The target was the galactitol/fructose-specific PTS system IIB component from Streptococcus.

Target sequence: MIKILAACGAGVNSSHQIKSALEEELSNRGYDVHCDAVMVKDVNEDLMKGYDIFTPIAATDLGFEPGIPVIEAGPILFRIPAMSAPVFDNIESAIKEHGLS

Starting nanobody, numbered sequentially along the chain: EVQLVESGGGLVQAGGSLRLFCAASGFTDNIYDQAWLRQAPGKRREWVAMIDDDGATSYADSVKDRFTISRDNAKNTVSLQMNSLKPEDTAIYFCAARYGTAYYSYDKDTHWGQGTQVTVSS

Predicted starting complex, target first:
């Protein structure tokens, strides 16, 4: 099971929308994924260790090295293939490159 | 009725700068996310930049560090500052916005502008 951490800046609602979109699309692509949604302020190095991929809504200065692939997922919110497909493709590439499937 | 109108496009030499503007009208107080996309002749539309309702920004790798998206809520405008322009940045640039009436309504509608042409000559 691939564990993904989604994060947004204000409330968890945008990251929850990203969580739902990721779980749906990656499952449709044949991956077993679980995504958790948090606020960026609650992300720390110990939390990050529990995950395989970090998908913040936008560029984020964590103050530490994440140690896992980081893919900005905000474009998924628009539900437009031209915006969302590159994000899903980048995540799938990270899964394959890092042997997470 | 929500309308988005782009402006600021034009012809510029490589290495130059342009600033695009997206004026929104017919909006209530519920504009949440805004983006720029572009379409070059014979290519698929691609995303360029987005800004969410919190002001967080994300950029396509091809424009990162050269383009800056910003929003002026007082004027209901989103702008795209494009620096260090390259011929491959030549495209019609479109403004998009996600608009909805309720936060938990995930079914926000996406509205598009008509586009503005940017041409970068070598």
């Amino acid at each position: 099971m691939i564990k993904i951490l989604a994060a947004c800046g204000a409330g968890v609602n945008s990251s929850h929308q990203i969580k739902s979109a990721l779980e749906e699309e990656l499952s449709n692509r044949g991956y077993d994924v679980h995504c958790d949604a948090v606020m960026v302020k609650d992300v720390n190095e110990d939390l990050m260790k529990g995950y395989d991929i970090f998908t913040p809504i936008a560029a984020t200065d964590l103050g530490f090295e994440p140690g896992i692939p980081v893919i900005e997922a905000g474009p998924i919110l628009f539900r437009i293939p031209a915006m969302s497909a590159p994000v899903f493709d980048n995540i799938e590439s990270a899964i394959k490159e890092h042997g997470l499937s | 009725e929500v309308q988005l109108v782009e402006s600021g496009g034009g012809l510029v030499q490589a290495g130059g700068s342009l600033r695009l503007f997206c004026a929104a009208s017919g909006f209530t107080d519920n504009i949440y996310d805004q983006a720029w996309l572009r379409q070059a002749p014979g290519k698929r539309r691609e995303w360029v930049a987005m800004i969410d309702d919190d002001g967080a920004t994300s950029y396509a790798d091809s424009v990162k560090d050269r383009f800056t998206i910003s929003r002026d809520n007082a004027k209901n405008t989103v702008s795209l500052q494009m620096n260090s322009l390259k011929p491959e940045d030549t495209a019609i640039y479109f403004c998009a916005a996600r608009y909805g009436t309720a936060y938990y309504s995930y079914d926000k509608d996406t509205h598009w502008g008509q586009g503005t042409q940017v041409t970068v000559s070598s």

All structures and outcomes below came from computational prediction, and none was measured in an experiment.

The first step introduced p.Arg98Phe into the binder's CDR3. Arg98 had hydrogen-bonded to target Gln17 and the Leu77 backbone while resting against Leu77 and Phe78. The variant was predicted to bind far worse than the starting design, which remained the template. It could not be placed on the target with confidence; a rigid ring may have fitted poorly where a flexible side chain had been.

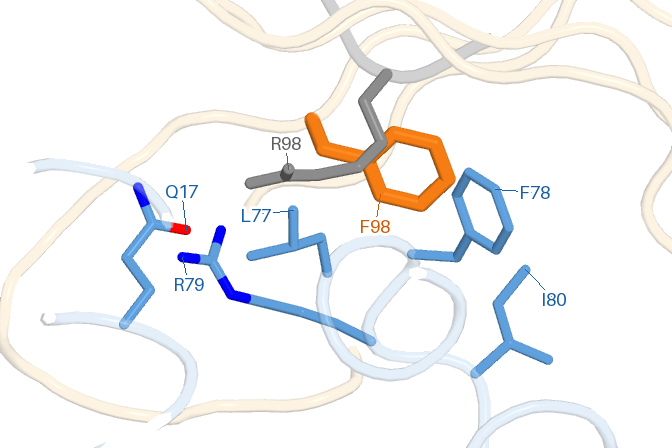
The p.Arg98Phe site, with the old side chain in gray, the new one in orange, and target Gln17, Leu77, Phe78, Arg79 and Ile80 in blue. Throughout, dashed lines are the polar contacts of just the one model drawn; the discussion ignores those that don't recur across predictions.

In p.Tyr106Val, the replaced CDR3 tyrosine had lain against target Arg79 and hydrogen-bonded to the Gln17 backbone. For this binder, the mutation was modelled as binding-neutral and was not kept. Valine only grazed Arg79, suggesting that the tyrosine's contacts contributed little.

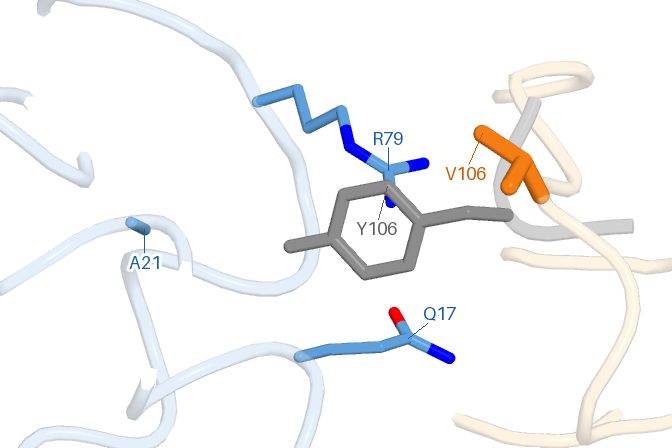
The p.Tyr106Val site with target Gln17, Ala21 and Arg79.

Next, p.Tyr103Pro changed a CDR3 residue that had brushed target Asn13, Ser14 and Gln17. Predicted affinity stayed near that of the template, which was retained. Proline made marginal contact with target Gln17 and Arg79, and the loop apparently tolerated its restricted backbone.

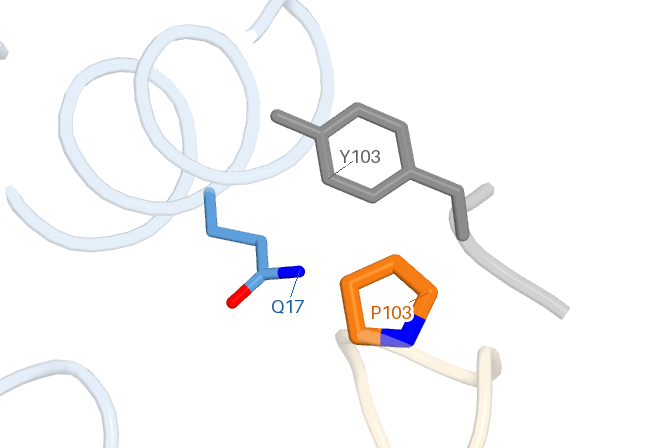
The p.Tyr103Pro site with target Gln17, the old binder superimposed on the new pose.

In CDR2, p.Met50Asp replaced a methionine nestled against target Gly74, Pro75 and Phe78. The computed effect on binding was strongly unfavorable, and the mutation was dropped. No reliable pose emerged. A short, charged side chain was probably costly to bury against this nonpolar patch.

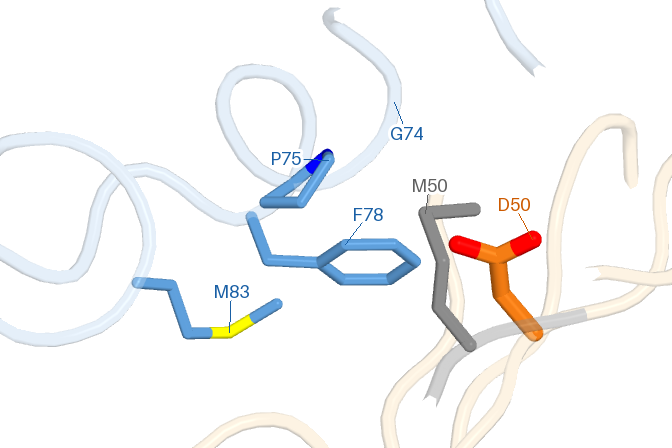
The p.Met50Asp site with target Gly74, Pro75, Phe78 and Met83.

The mutation p.Tyr104Thr replaced a CDR3 ring that had leaned on target Asn13. The variant was predicted to bind about as well, and the template stood. Threonine held no consistent target contact, so the packing on Asn13 appeared dispensable.

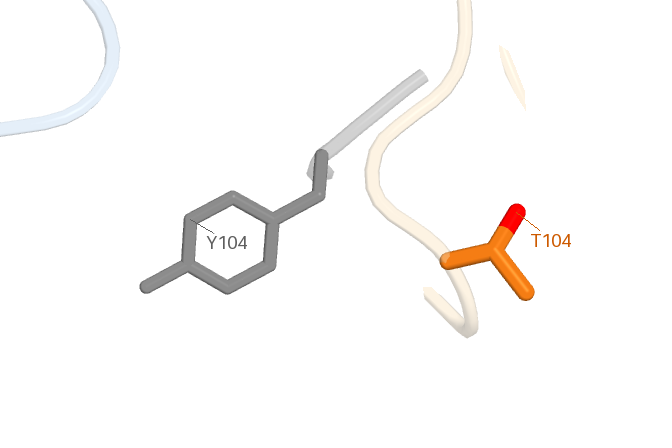
The p.Tyr104Thr site, with the old binder superimposed on the new pose and no target residue near enough to draw.

In CDR1, p.Asp33Asn exchanged a carboxylate lying against target Phe78 for an amide. The mutation was predicted to help binding, and this variant became the template. Asn33 kept the Phe78 contact. Binder Arg98 lost its hydrogen bonds to target Gln17 and the Leu77 backbone, along with its Leu77 packing, and settled against target Arg79 despite their like charges. A neutral group plausibly suited the aromatic neighbor better, although the rearrangement of Arg98 may also have mattered.

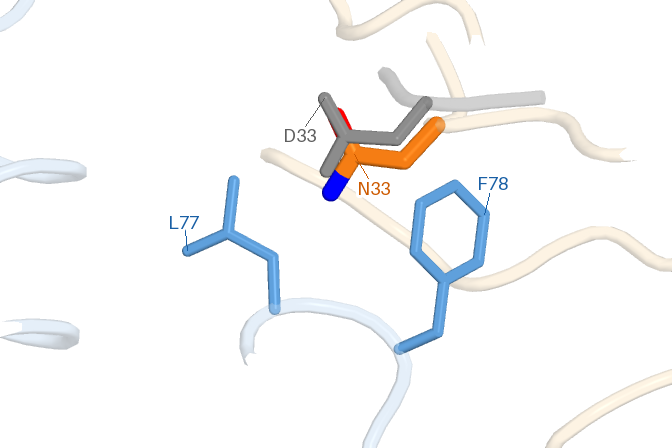
The p.Asp33Asn site with target Leu77 and Phe78.

On the Asn33 template, p.Asp54Ile altered a CDR2 residue that had touched target Ala10. Predicted affinity diminished, and the mutation was discarded. Isoleucine contacted target Gly9 and Ala10, binder Thr57 gained a backbone-to-backbone hydrogen bond with target Ala59, and binder Ser58 packed against target Glu72. These added contacts did not explain the decline.

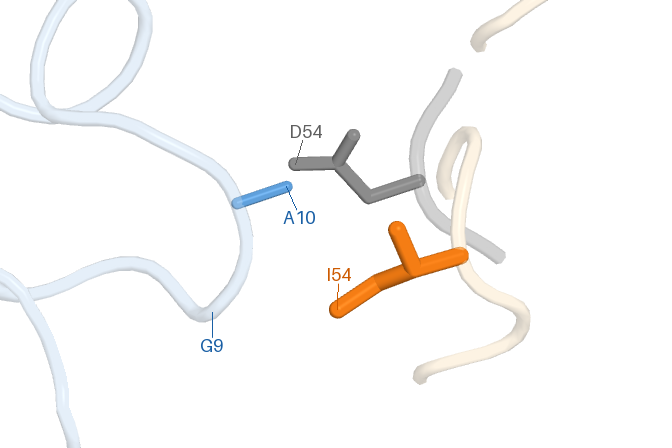
The p.Asp54Ile site with target Gly9 and Ala10.

The step p.Met50Leu returned to the methionine over target Gly74, Pro75 and Phe78. Its modelled effect on binding was unfavorable, so Met50 stayed. Leucine reached the same residues, and hydrogen bonds appeared between binder Asp53 and target Ser14, and between the binder's Gly100 backbone and target Gln17. Hydrophobicity alone seemed insufficient, as branched leucine may have matched the surface less closely than flexible methionine.

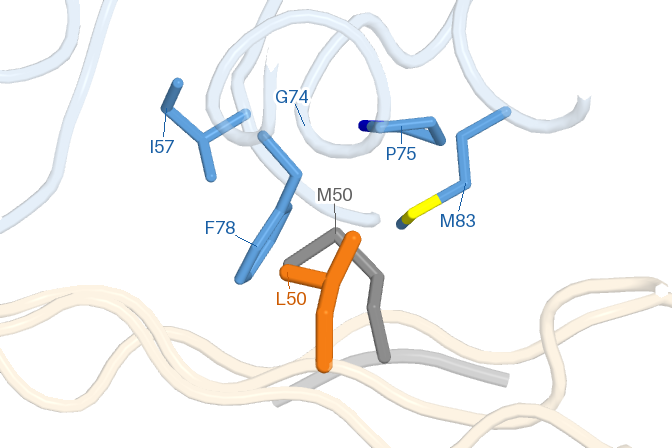
The p.Met50Leu site with target Ile57, Gly74, Pro75, Phe78 and Met83.

With p.Met50Thr, a small polar residue replaced the methionine on that same patch. The variant was predicted to bind far worse and was set aside. Its placement on the target was uncertain. Together with aspartate and leucine, threonine pointed to a preference for a long, unbranched, nonpolar side chain.

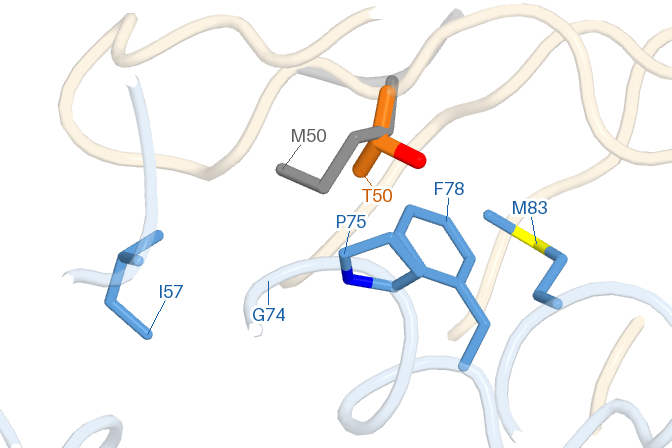
The p.Met50Thr variant superimposed on the earlier design's pose, with target Ile57, Gly74, Pro75, Phe78 and Met83.

In CDR3, p.Ala102Leu enlarged a residue that had scarcely reached target Asn13 and Gln17. For this binder, the change was computed to be binding-neutral and was not carried forward. Leucine packed against both residues, and its backbone hydrogen-bonded to Asn13. Extra contact with this polar region apparently offered little net benefit.

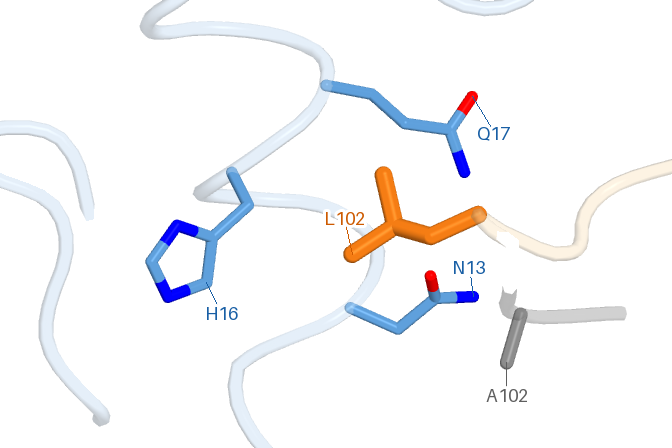
The p.Ala102Leu site with target Asn13, His16 and Gln17.

The CDR2 mutation p.Asp52Leu replaced an aspartate resting on target Ile57. Predicted affinity improved, and the variant, carrying both Asn33 and Leu52, became the template. Leucine kept the Ile57 contact and extended to target Leu77 and Phe78, while binder Asp54 lost its packing on target Ala10. The gain probably came from exchanging a charge for a hydrocarbon side chain within this hydrophobic cluster.

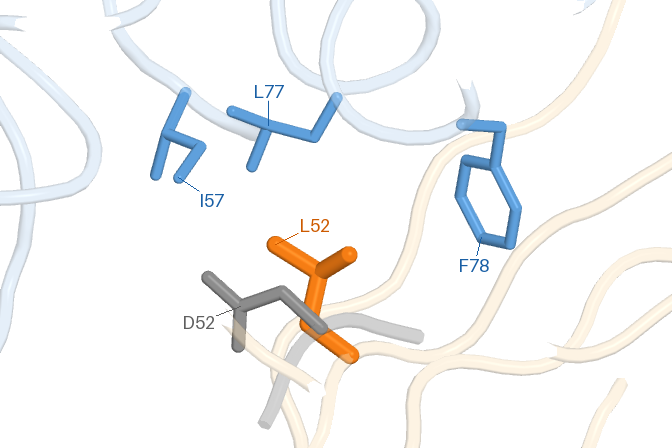
The p.Asp52Leu site with target Ile57, Leu77 and Phe78.

At the adjacent binder position, p.Ile51Tyr replaced an isoleucine with only a glancing contact to target Phe78. The predicted effect on binding was strongly unfavorable, and the template was unchanged. Tyrosine made no persistent target contact, although binder Thr101 now touched target Gln17. The contacts did not account for the loss. This position usually faces into the nanobody fold, where a bulky ring could have disturbed the neighboring Met50 and Leu52.

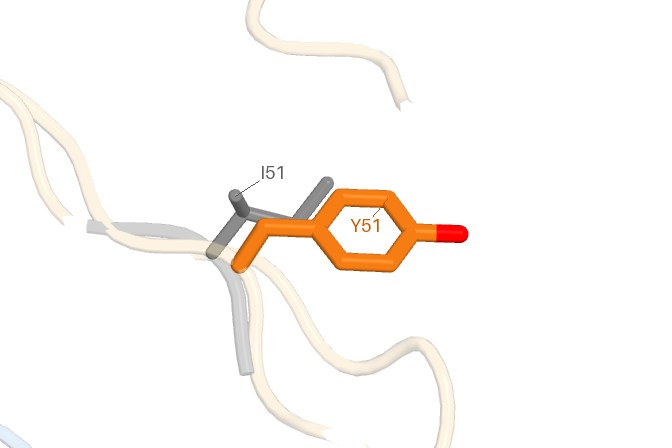
The p.Ile51Tyr site, with no target residue near enough to draw.

The step p.Arg98Gly removed the side chain that now lay against target Phe78 and Arg79, close to the latter's positive charge. The variant was expected to bind worse and was not kept. Glycine had no stable contact with the target. Lost packing, or a looser CDR3, presumably outweighed any relief of charge repulsion.

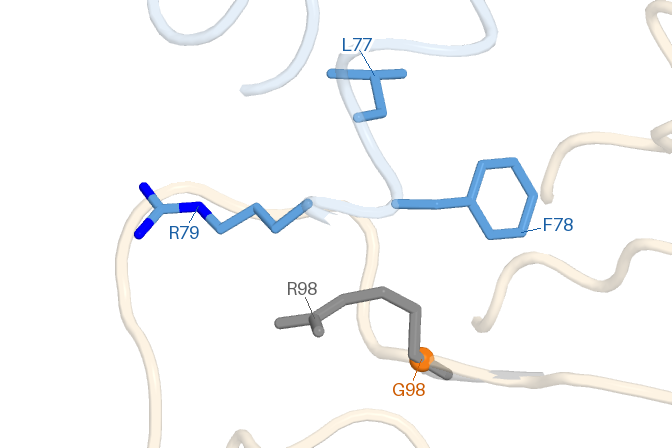
The p.Arg98Gly site with target Leu77, Phe78 and Arg79.

In p.Arg98Tyr, the same arginine beside target Phe78 and Arg79 became aromatic. The mutation was predicted to hinder binding greatly, and Arg98 was retained. Tyrosine touched Phe78 but no longer Arg79. Both aromatic replacements thus fell further below their respective templates than glycine did, suggesting that a ring here was more disruptive than a gap.

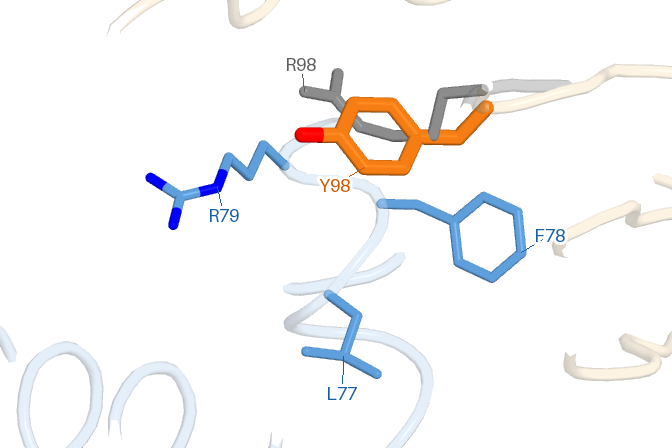
The p.Arg98Tyr site with target Leu77, Phe78 and Arg79.

The mutation p.Ile51Val shortened the isoleucine that had skimmed target Phe78. Modelled affinity diminished relative to the template, which stood. Valine made the same faint contact, leaving no direct explanation at the interface. As with tyrosine, altered support for CDR2 was a possible cause.

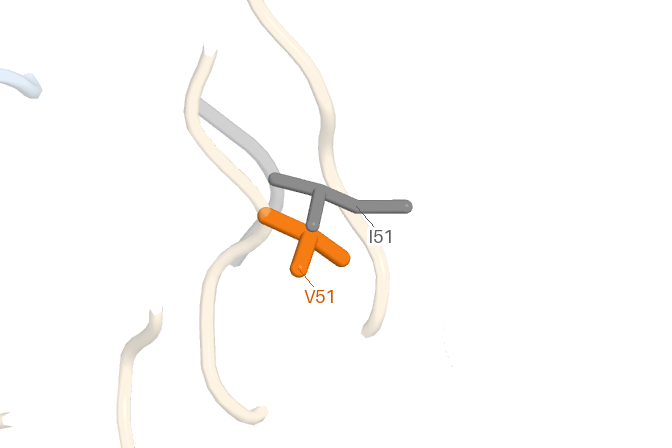
The p.Ile51Val site, with no target residue near enough to draw.

The step p.Asn33Asp restored the starting residue where asparagine had packed against target Phe78. Its computed effect on binding was unfavorable, so Asn33 stayed. Aspartate still touched Phe78, but binder Leu52 no longer did. Binder Arg98 left target Arg79 and regained its packing on target Leu77 and its hydrogen bond to that backbone. The result supported a preference for a neutral residue beside Phe78, whether binder position 52 held aspartate or leucine.

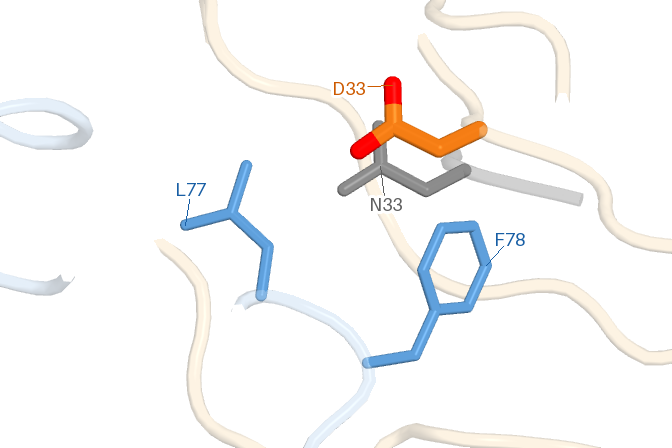
The p.Asn33Asp site with target Leu77 and Phe78.

The best design overall combined p.Asp33Asn and p.Asp52Leu. It had a confidently modelled interface and was predicted to bind far better than the starting nanobody.

Final sequence: EVQLVESGGGLVQAGGSLRLFCAASGFTDNIYNQAWLRQAPGKRREWVAMILDDGATSYADSVKDRFTISRDNAKNTVSLQMNSLKPEDTAIYFCAARYGTAYYSYDKDTHWGQGTQVTVSS

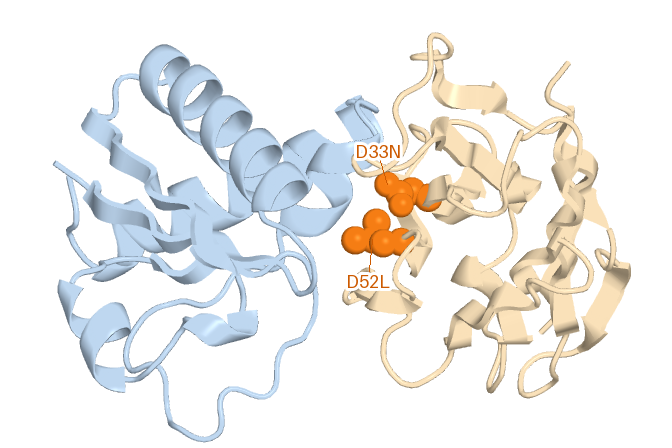
The whole final complex, with the target in pale blue, the binder in pale orange, and the side chains that differ from the start as orange spheres.

The predictions favored a binder that covered the hydrophobic surface around target Phe78. Binder Asn33, Ala35, Met50, Leu52 and Arg98 surrounded that ring, while framework Leu37, Trp47 and Trp112 together covered target Pro75, Ile80 and Met83. Binder Ser58, Thr101 and Thr110 hydrogen-bonded to target Glu72, Ser14 and the Phe78 backbone, respectively. Among the positions varied, the preferred side chains were a neutral amide at 33, flexible nonpolar methionine at 50, isoleucine at 51, hydrophobic leucine at 52, aspartate at 54 and long, flexible arginine at 98. The mutations at 102, 103, 104 and 106 made little difference. The predictions argued against aspartate at 33, 50 or 52, shorter or branched residues at 50, resizing residue 51, isoleucine at 54, and glycine or, especially, an aromatic ring at 98.